Interviewer: The target is a bacterial TetR family transcriptional regulator: METKKQTRKTSSKTKELILEVAREIAAQKGVGQLTLEAVAEKAGISKGGLLYHFPGKKELIIALMDSYVAHLSQELYPEVEKFKGHPQALVLGFINWYKKFNGIAATNRTWGAAVFAVQSFDPQLMEPLHNWYRQLFEKIRGSGPDSLDTATAILAIEGLFMLSLYNLDHLTTEEKSRIIQHIEDRLLMRELSPKSLSE

The starting minibinder is: SFEEEEDAEHLEMIKDIQQDIVDLSKEIRDDTRAAIENGASDDELEDIADKLDALAFLHEDLGIVENVYFKAVAERQ

In silico complex, binder last:
């Protein structure tokens, strides 16, 4: 994208390019090493063109966080929708989501780690993740008579996800598959004696 | 603070654009002098015209960055 010799780009496509570049820099070097100049240079836009969209690093990080939680929702909730009507649709969707995540490139996992590291950098910027998890736990509470089993299953999957962001998931592919199968099997057994999270 | 780091980054951008303006102005001057002394093809004259357009863009870009910086500083006063 060339803005130095032509009319300055103000489109949403330019904004999306800026966010993609910022994501790459944050994943490789961390949010602390993210600078507006580095983003402008890598995106191939002028400094003024970048500042038109993002006047400061804080605005860029907020938009990056919003983009990440939008990505999480876009990956998760279509999987949940595939099981519409099933009493365990949320857990089944989460399992499918995790299988996809576990197969993606390590660079996408380091982007997630960089996003969660914002907590240590500036906790006030974590609000998009707070909202995403707040909505998730509202869905768990509303999942019917098995909400305790739903919560337990999802927390186990979130544990695997969080460990993998930091390469701490020292489990073989087979061991992970067995854990996932165990989660599914326990849900079937628990449906005979359901318990609510709020109980 | 974020504000101090942001101000420093905006000021560094301003300095960089100012340096680009100085450097490009020197290139245009040197190219123009060479064209006067040795003659220039149409392509060489077009290159000078393109550099003049790029110089105008740099001045506009500087104005945008300066406006962002001074607005942010003014809002904290």
């Amino acid at each position: 994208m060339e803005t130095k010799k032509q009319t300055r780009k103000t489109s949403s496509k330019t904004k999306e390019l800026i966010l993609e570049v910022a994501r790459e820099i944050a994943a490789q070097k961390g949010v602390g090493q993210l600078t507006l100049e580095a983003v402008a240079e890598k995106a191939g836009i002028s400094k003024g063109g970048l500042l038109y969209h993002f006047p400061g690093k804080k605005e860029l990080i907020i938009a990056l966080m919003d983009s990440y939680v939008a990505h999480l929702s876009q990956e998760l909730y279509p999987e949940v929708e595939k099981f519409k009507g099933h009493p365990q649709a949320l857990v089944l969707g989460f399992i499918n989501w995790y299988k996809k995540f576990n197969g993606i490139a390590a660079t996408n996992r380091t982007w997630g780690a960089a996003v969660f590291a914002v907590q240590s950098f500036d906790p006030q910027l974590m609000e998009p993740l707070h909202n995403w998890y707040r909505q998730l736990f509202e869905k768990i509470r509303g999942s019917g008579p098995d909400s305790l089993d739903t919560a337990t299953a999802i927390l186990a999957i979130e544990g695997l996800f969080m460990l993998s962001l930091y390469n701490l998931d020292h489990l073989t592919t087979e061991e992970k598959s067995r854990i996932i199968q165990h989660i599914e099997d326990r849900l079937l057994m628990r449906e005979l004696s359901p318990k609510s999270l709020s109980e | 603070s974020f504000e101090e780091e942001e101000d420093a980054e905006h000021l560094e951008m301003i300095k960089d654009i100012q340096q680009d303006i100085v450097d490009l102005s020197k290139e245009i001057r040197d190219d123009t002098r060479a064209a006067i002394e040795n003659g220039a093809s149409d392509d060489e004259l077009e290159d000078i015209a393109d550099k003049l357009d790029a110089l105008a863009f740099l001045h506009e870009d500087l104005g945008i960055v300066e406006n962002v910086y001074f607005k942010a500083v003014a809002e904290r006063q």

Designer: All structures and binding changes here are computed predictions, not measurements.

Interviewer: Does the binder mutation A54N make binding tighter or looser?

Designer: Tighter, by prediction, so it becomes the current lead. Ala54, on the binder's second helix, has no steady contact, while Asn54 packs against target Lys5. The longer side chain probably bridges a gap that alanine cannot.

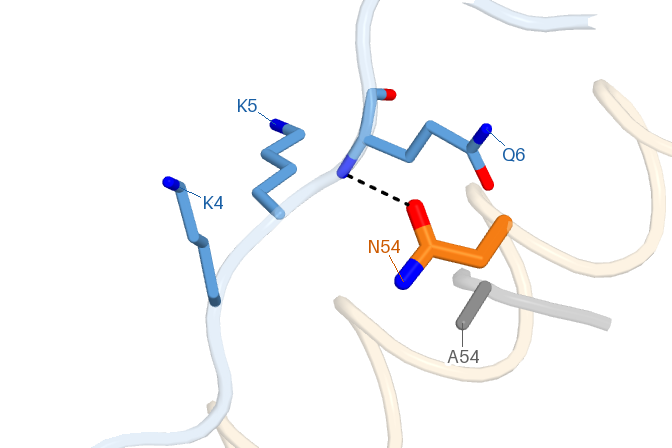
A54N beside target Lys4, Lys5 and Gln6, with the old side chain gray, the new one orange and target residues blue. Dashes in these pictures mark polar contacts in a single prediction; the text counts only contacts that most of the models share.

Interviewer: Is E9Y predicted to bind more strongly?

Designer: No, it is predicted to bind far more weakly. Glu9, on the binder's first helix, rests against target Leu36 and hydrogen-bonds to the backbone of Leu36 and Glu37. The tyrosine variant has no reliable placement, perhaps because a bulky ring cannot reproduce those bonds.

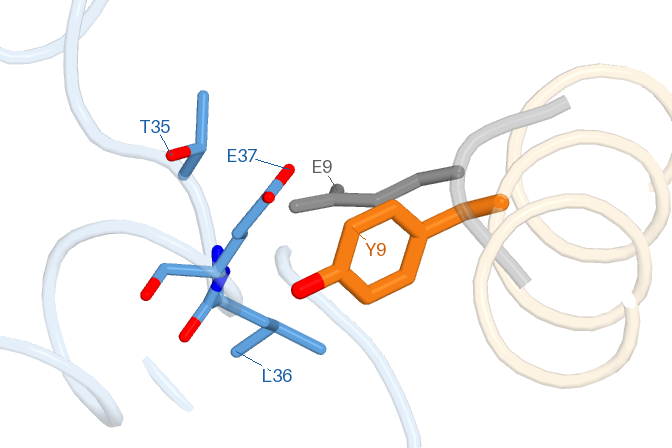
E9Y with target Thr35, Leu36 and Glu37.

Interviewer: Does H10I make the binder stick better?

Designer: No, predicted binding stays roughly where it was, and the current lead keeps His10. That histidine touches target Leu51 and hydrogen-bonds to the Pro55 backbone, whereas isoleucine meets Leu36. Binder Met13 loses target Leu51, but binder Glu6 gains contact with target Gly56 and a bond to the Lys57 backbone, so the changes may cancel.

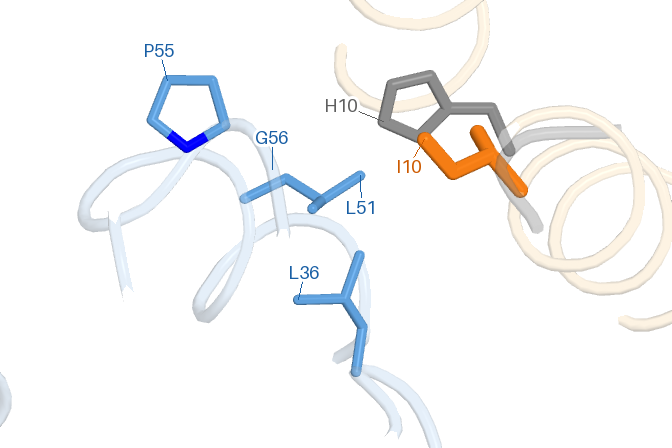
H10I among target Leu36, Leu51, Pro55 and Gly56.

Interviewer: Is binding tighter or looser with V68S?

Designer: Far looser, the prediction says. Val68, on the binder's second helix, sits against target Leu51 and Pro55. With serine, no convincing complex emerges, which suggests that a small polar group is a poor cover for this nonpolar patch.

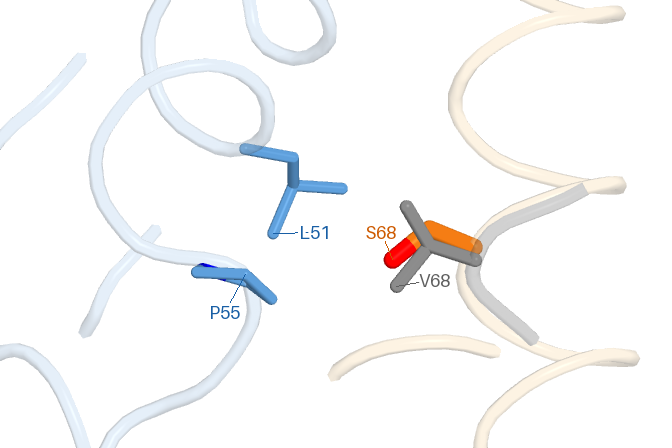
V68S with target Leu51 and Pro55.

Interviewer: Back at position 9, does E9I bind more strongly?

Designer: No, it is expected to bind more weakly. Isoleucine only grazes target Glu37, the bonds to the Leu36 and Glu37 backbone disappear, and binder Asp61 loses its bond to the target's Lys47 backbone. Together with the tyrosine trial, this suggests the site favors a carboxylate that accepts backbone hydrogen bonds.

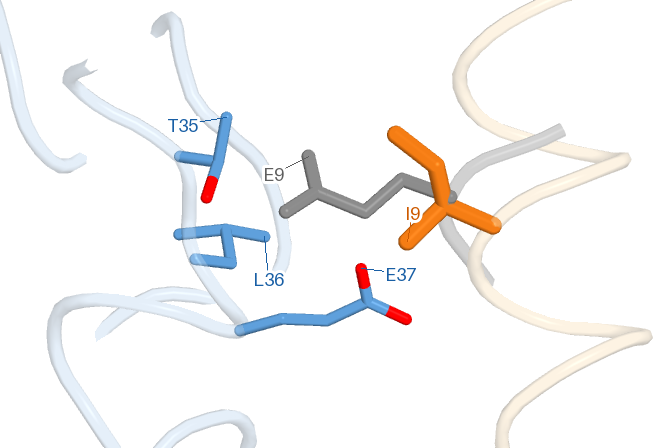
E9I beside target Thr35, Leu36 and Glu37.

Interviewer: Does D61T improve binding?

Designer: No, it makes predicted binding much worse. Binder Asp61 forms a salt bridge with target Arg8 and hydrogen-bonds to Ser46 and the backbone of Lys47 and Gly48. The threonine variant cannot be placed with confidence. Being neutral and branched, threonine probably cannot sustain that network.

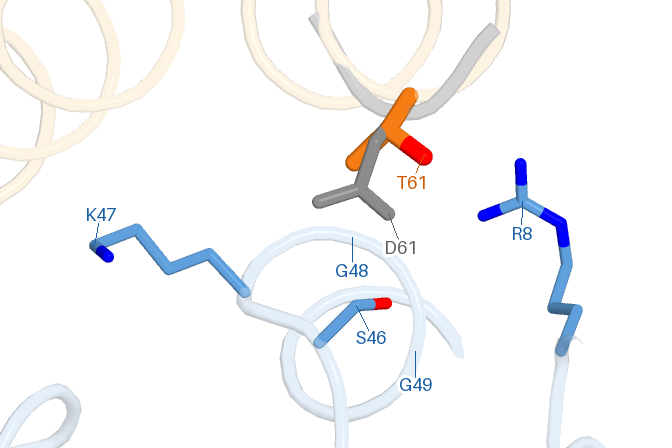
D61T laid onto the earlier design's pose, with target Arg8 and Ser46 through Gly49.

Interviewer: Does H10N hold the target more tightly or more loosely?

Designer: Much more loosely, as modelled. Binder His10's contacts with target Leu51 and Pro55 give way to an uncertain arrangement. Since isoleucine is tolerated and asparagine is not, packing surface may matter more here than the ability to hydrogen-bond.

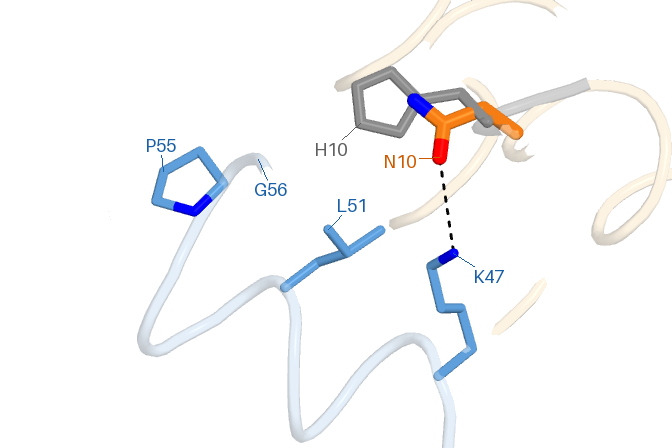
H10N with target Lys47, Leu51, Pro55 and Gly56.

Interviewer: Is D53L predicted to strengthen binding?

Designer: No, to weaken it, according to the prediction. Binder Asp53 only brushes target Lys5, and leucine finds no lasting partner. Binder Glu6 gains target Gly56, but binder Phe57 loses target Gln6, Thr7 and Arg8. The cost seems indirect: the aspartate may help keep this positively charged stretch of the target nearby.

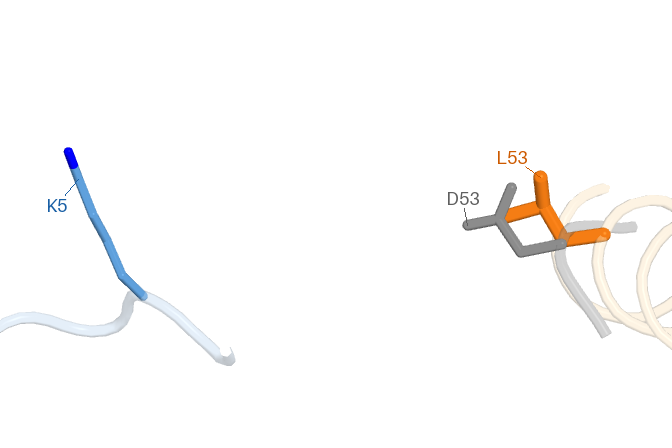
D53L near target Lys5.

Interviewer: Does D47F help the binder stick?

Designer: No, computed binding is about the same, so the mutation is not kept. Binder Asp47 has no consistent contact, while phenylalanine lies against target Met1, Glu2 and Thr3, and binder Glu6 gains target Gly56. Chain ends are often mobile, which may be why the added packing brings no clear benefit.

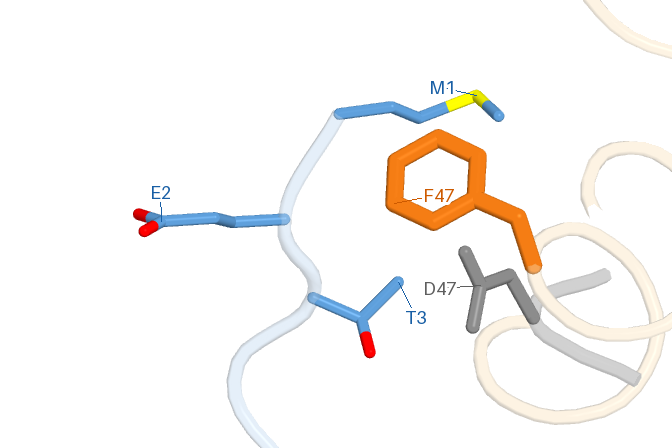
D47F with target Met1, Glu2 and Thr3.

Interviewer: Is M13K tighter or looser than the current lead?

Designer: Far looser, by prediction. Binder Met13 nestles among target Leu36, Glu37, Lys47 and Leu51, and the lysine variant has no dependable bound position. Lysine is similarly long and flexible, but putting its charge beside two leucines and another lysine probably outweighs any attraction to Glu37.

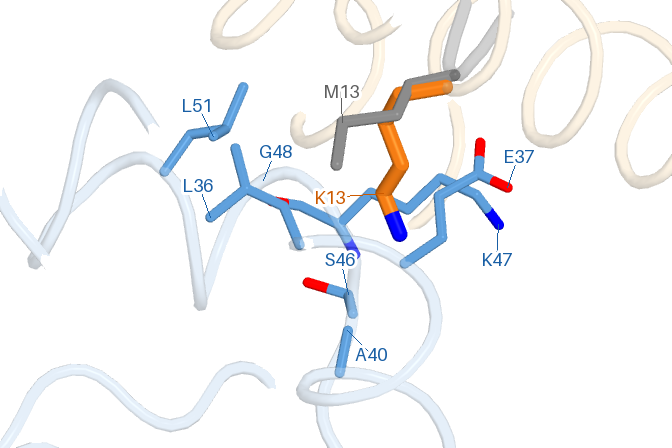
M13K laid onto the earlier design's pose, with target residues including Leu36, Glu37, Lys47 and Leu51.

Interviewer: Does F57M bind more strongly?

Designer: No, modelled binding is weaker. Binder Phe57 packs against target Gln6, Thr7, Arg8 and Ser46, and its backbone hydrogen-bonds to Arg8. Methionine merely skims target Lys9. Binder Glu60 and Asp61 both lose their salt bridges to target Arg8, and Asp61 loses its bond to the target's Lys47 backbone, though it gains a bridge to Lys9. The ring plausibly holds Arg8 where those acids can reach it.

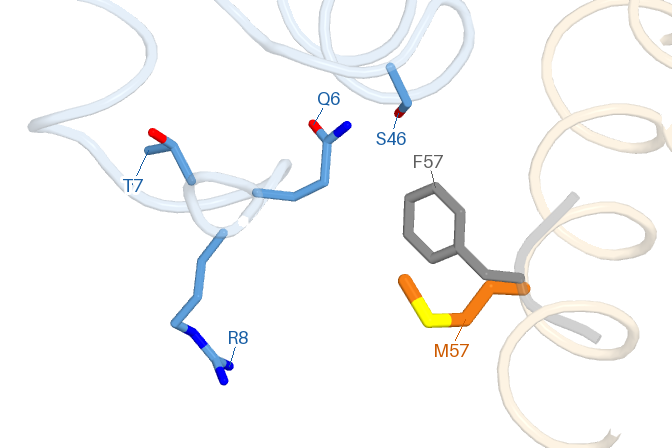
F57M with target Gln6, Thr7, Arg8 and Ser46.

Interviewer: Does I64Q make it stick better?

Designer: No, it makes predicted binding worse. Binder Ile64 touches target Arg8 and Gly48. Glutamine keeps only Gly48, although binder Glu6 picks up target Gly56. A nonpolar side chain seems better suited to lying along the arginine's hydrocarbon stem.

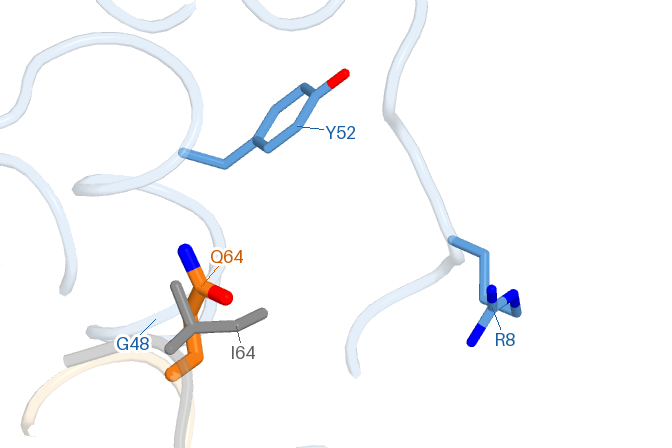
I64Q beside target Arg8, Gly48 and Tyr52.

Interviewer: Does D61H tighten or loosen binding?

Designer: It is predicted to loosen it greatly. In place of binder Asp61's network with target Arg8, Ser46, Lys47 and Gly48, there is no trustworthy binding geometry. Histidine and threonine can both hydrogen-bond, so the likely requirement is a compact, negatively charged group.

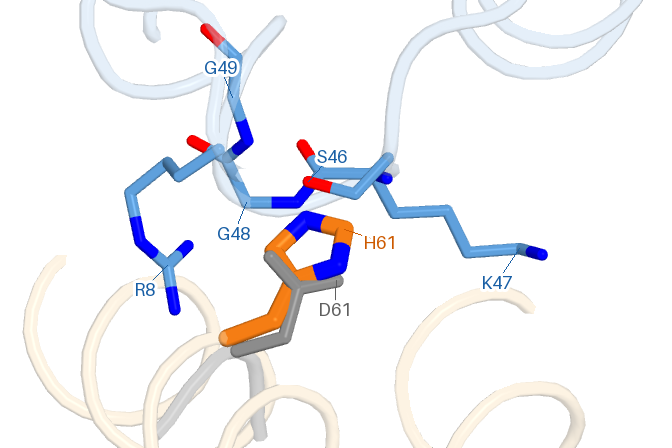
D61H laid onto the earlier design's pose, with target Arg8 and Ser46 through Gly49.

Interviewer: Is E12S predicted to bind more strongly?

Designer: Yes, predicted binding is stronger, and it joins A54N in the current lead. Binder Glu12 hardly reaches target Glu37, whereas Ser12 hydrogen-bonds to it. Replacing a like charge with a hydroxyl probably suits that acid, even though binder Glu9 now sits close to its charge.

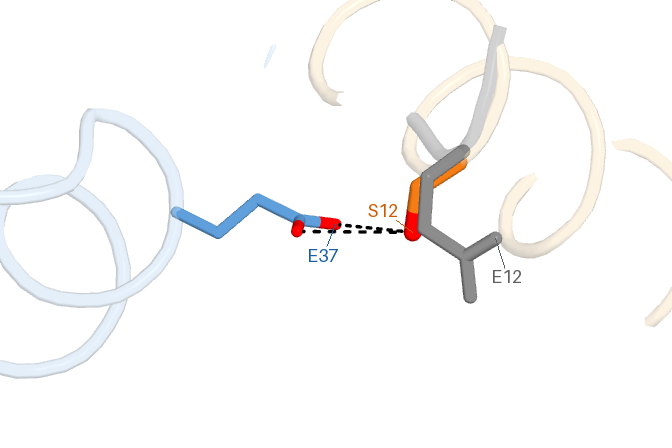
E12S beside target Glu37.

Interviewer: Does F57R improve on that?

Designer: No, computed binding gets worse. Arginine keeps none of binder Phe57's packing with target Gln6, Thr7, Arg8 and Ser46. Target Arg8 also loses its salt bridge with binder Asp61 and its contact with binder Ile64. As with methionine, removing the ring seems to unsettle its neighbors, and charge repulsion may contribute.

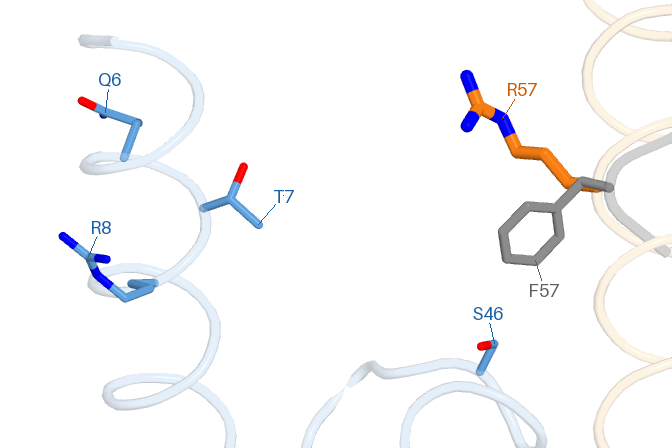
F57R with target Gln6, Thr7, Arg8 and Ser46.

Interviewer: Is binding tighter or looser with E6K?

Designer: Far looser, as modelled. In the current lead, binder Glu6 touches target Gly56 and lies near the like charge of Glu59. Lysine might seem a natural partner for that acid, yet the variant has no well-defined placement. The contacts do not explain so large a loss.

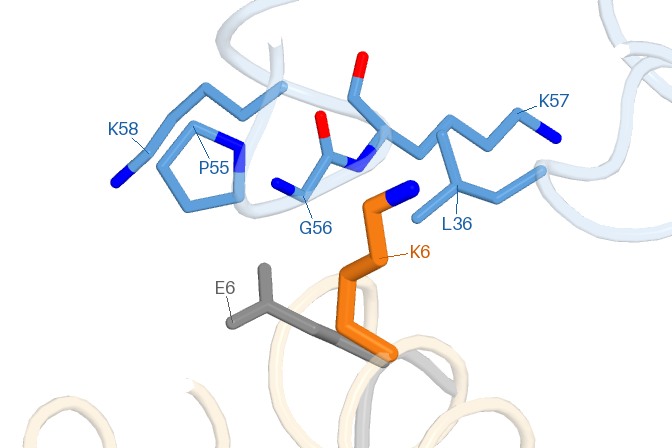
E6K laid onto the earlier design's pose, with target Leu36 and Pro55 through Lys58.

Interviewer: Does E6D bind more strongly?

Designer: Yes, it is predicted to, and it enters the current lead. Binder Asp6 still touches target Gly56 and remains near Glu59, but adds a hydrogen bond to the target's Lys57 backbone. The shorter acid seems better positioned to accept that bond, which a lysine side chain cannot do.

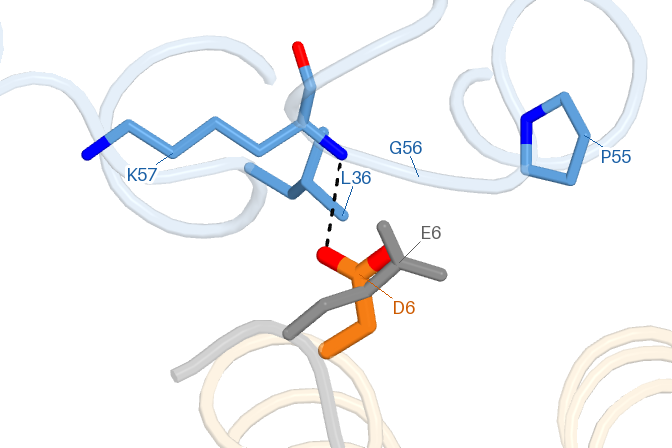
E6D with target Leu36, Pro55, Gly56 and Lys57.

Interviewer: Which design ranks best overall?

Designer: The one carrying A54N, E12S and E6D, which has a confidently modelled interface and is predicted to bind far better than the start. Its sequence is: SFEEEDDAEHLSMIKDIQQDIVDLSKEIRDDTRAAIENGASDDELEDIADKLDNLAFLHEDLGIVENVYFKAVAERQ

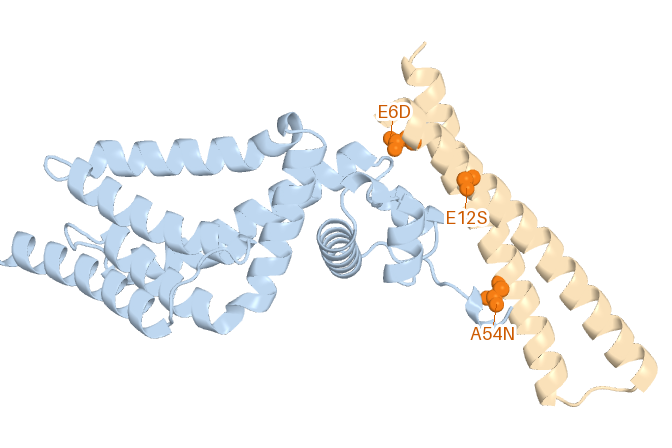
The whole final complex, with the target pale blue, the binder pale orange and the side chains changed by A54N, E12S and E6D as orange spheres.

Interviewer: What does this target want from a binder?

Designer: The predictions favor two helices that present acids to the target's backbone. Binder Asp6 bonds to target Lys57, binder Glu9 to target Leu36 and Glu37, and binder Asp61 to target Lys47 and Gly48 while also pairing with Arg8.

Around those acids, they favor close packing. Binder Met13 and Val68 cover the patch around target Leu51, with either histidine or isoleucine at binder position 10. The binder's aromatic Phe57 and nonpolar Ile64 support target Arg8. At the edges, small neutral polar side chains help: binder Ser12 beside target Glu37, and binder Asn54 beside target Lys5.

The predictions argue against removing the backbone-binding acids or binder Asp53, shrinking position 10 to asparagine, giving up the ring at 57, or putting polar or charged groups at 13, 64 or 68. They show no clear reward for extra packing on the target's N-terminal tip, and they warn against reversing a charge simply because a like charge is nearby.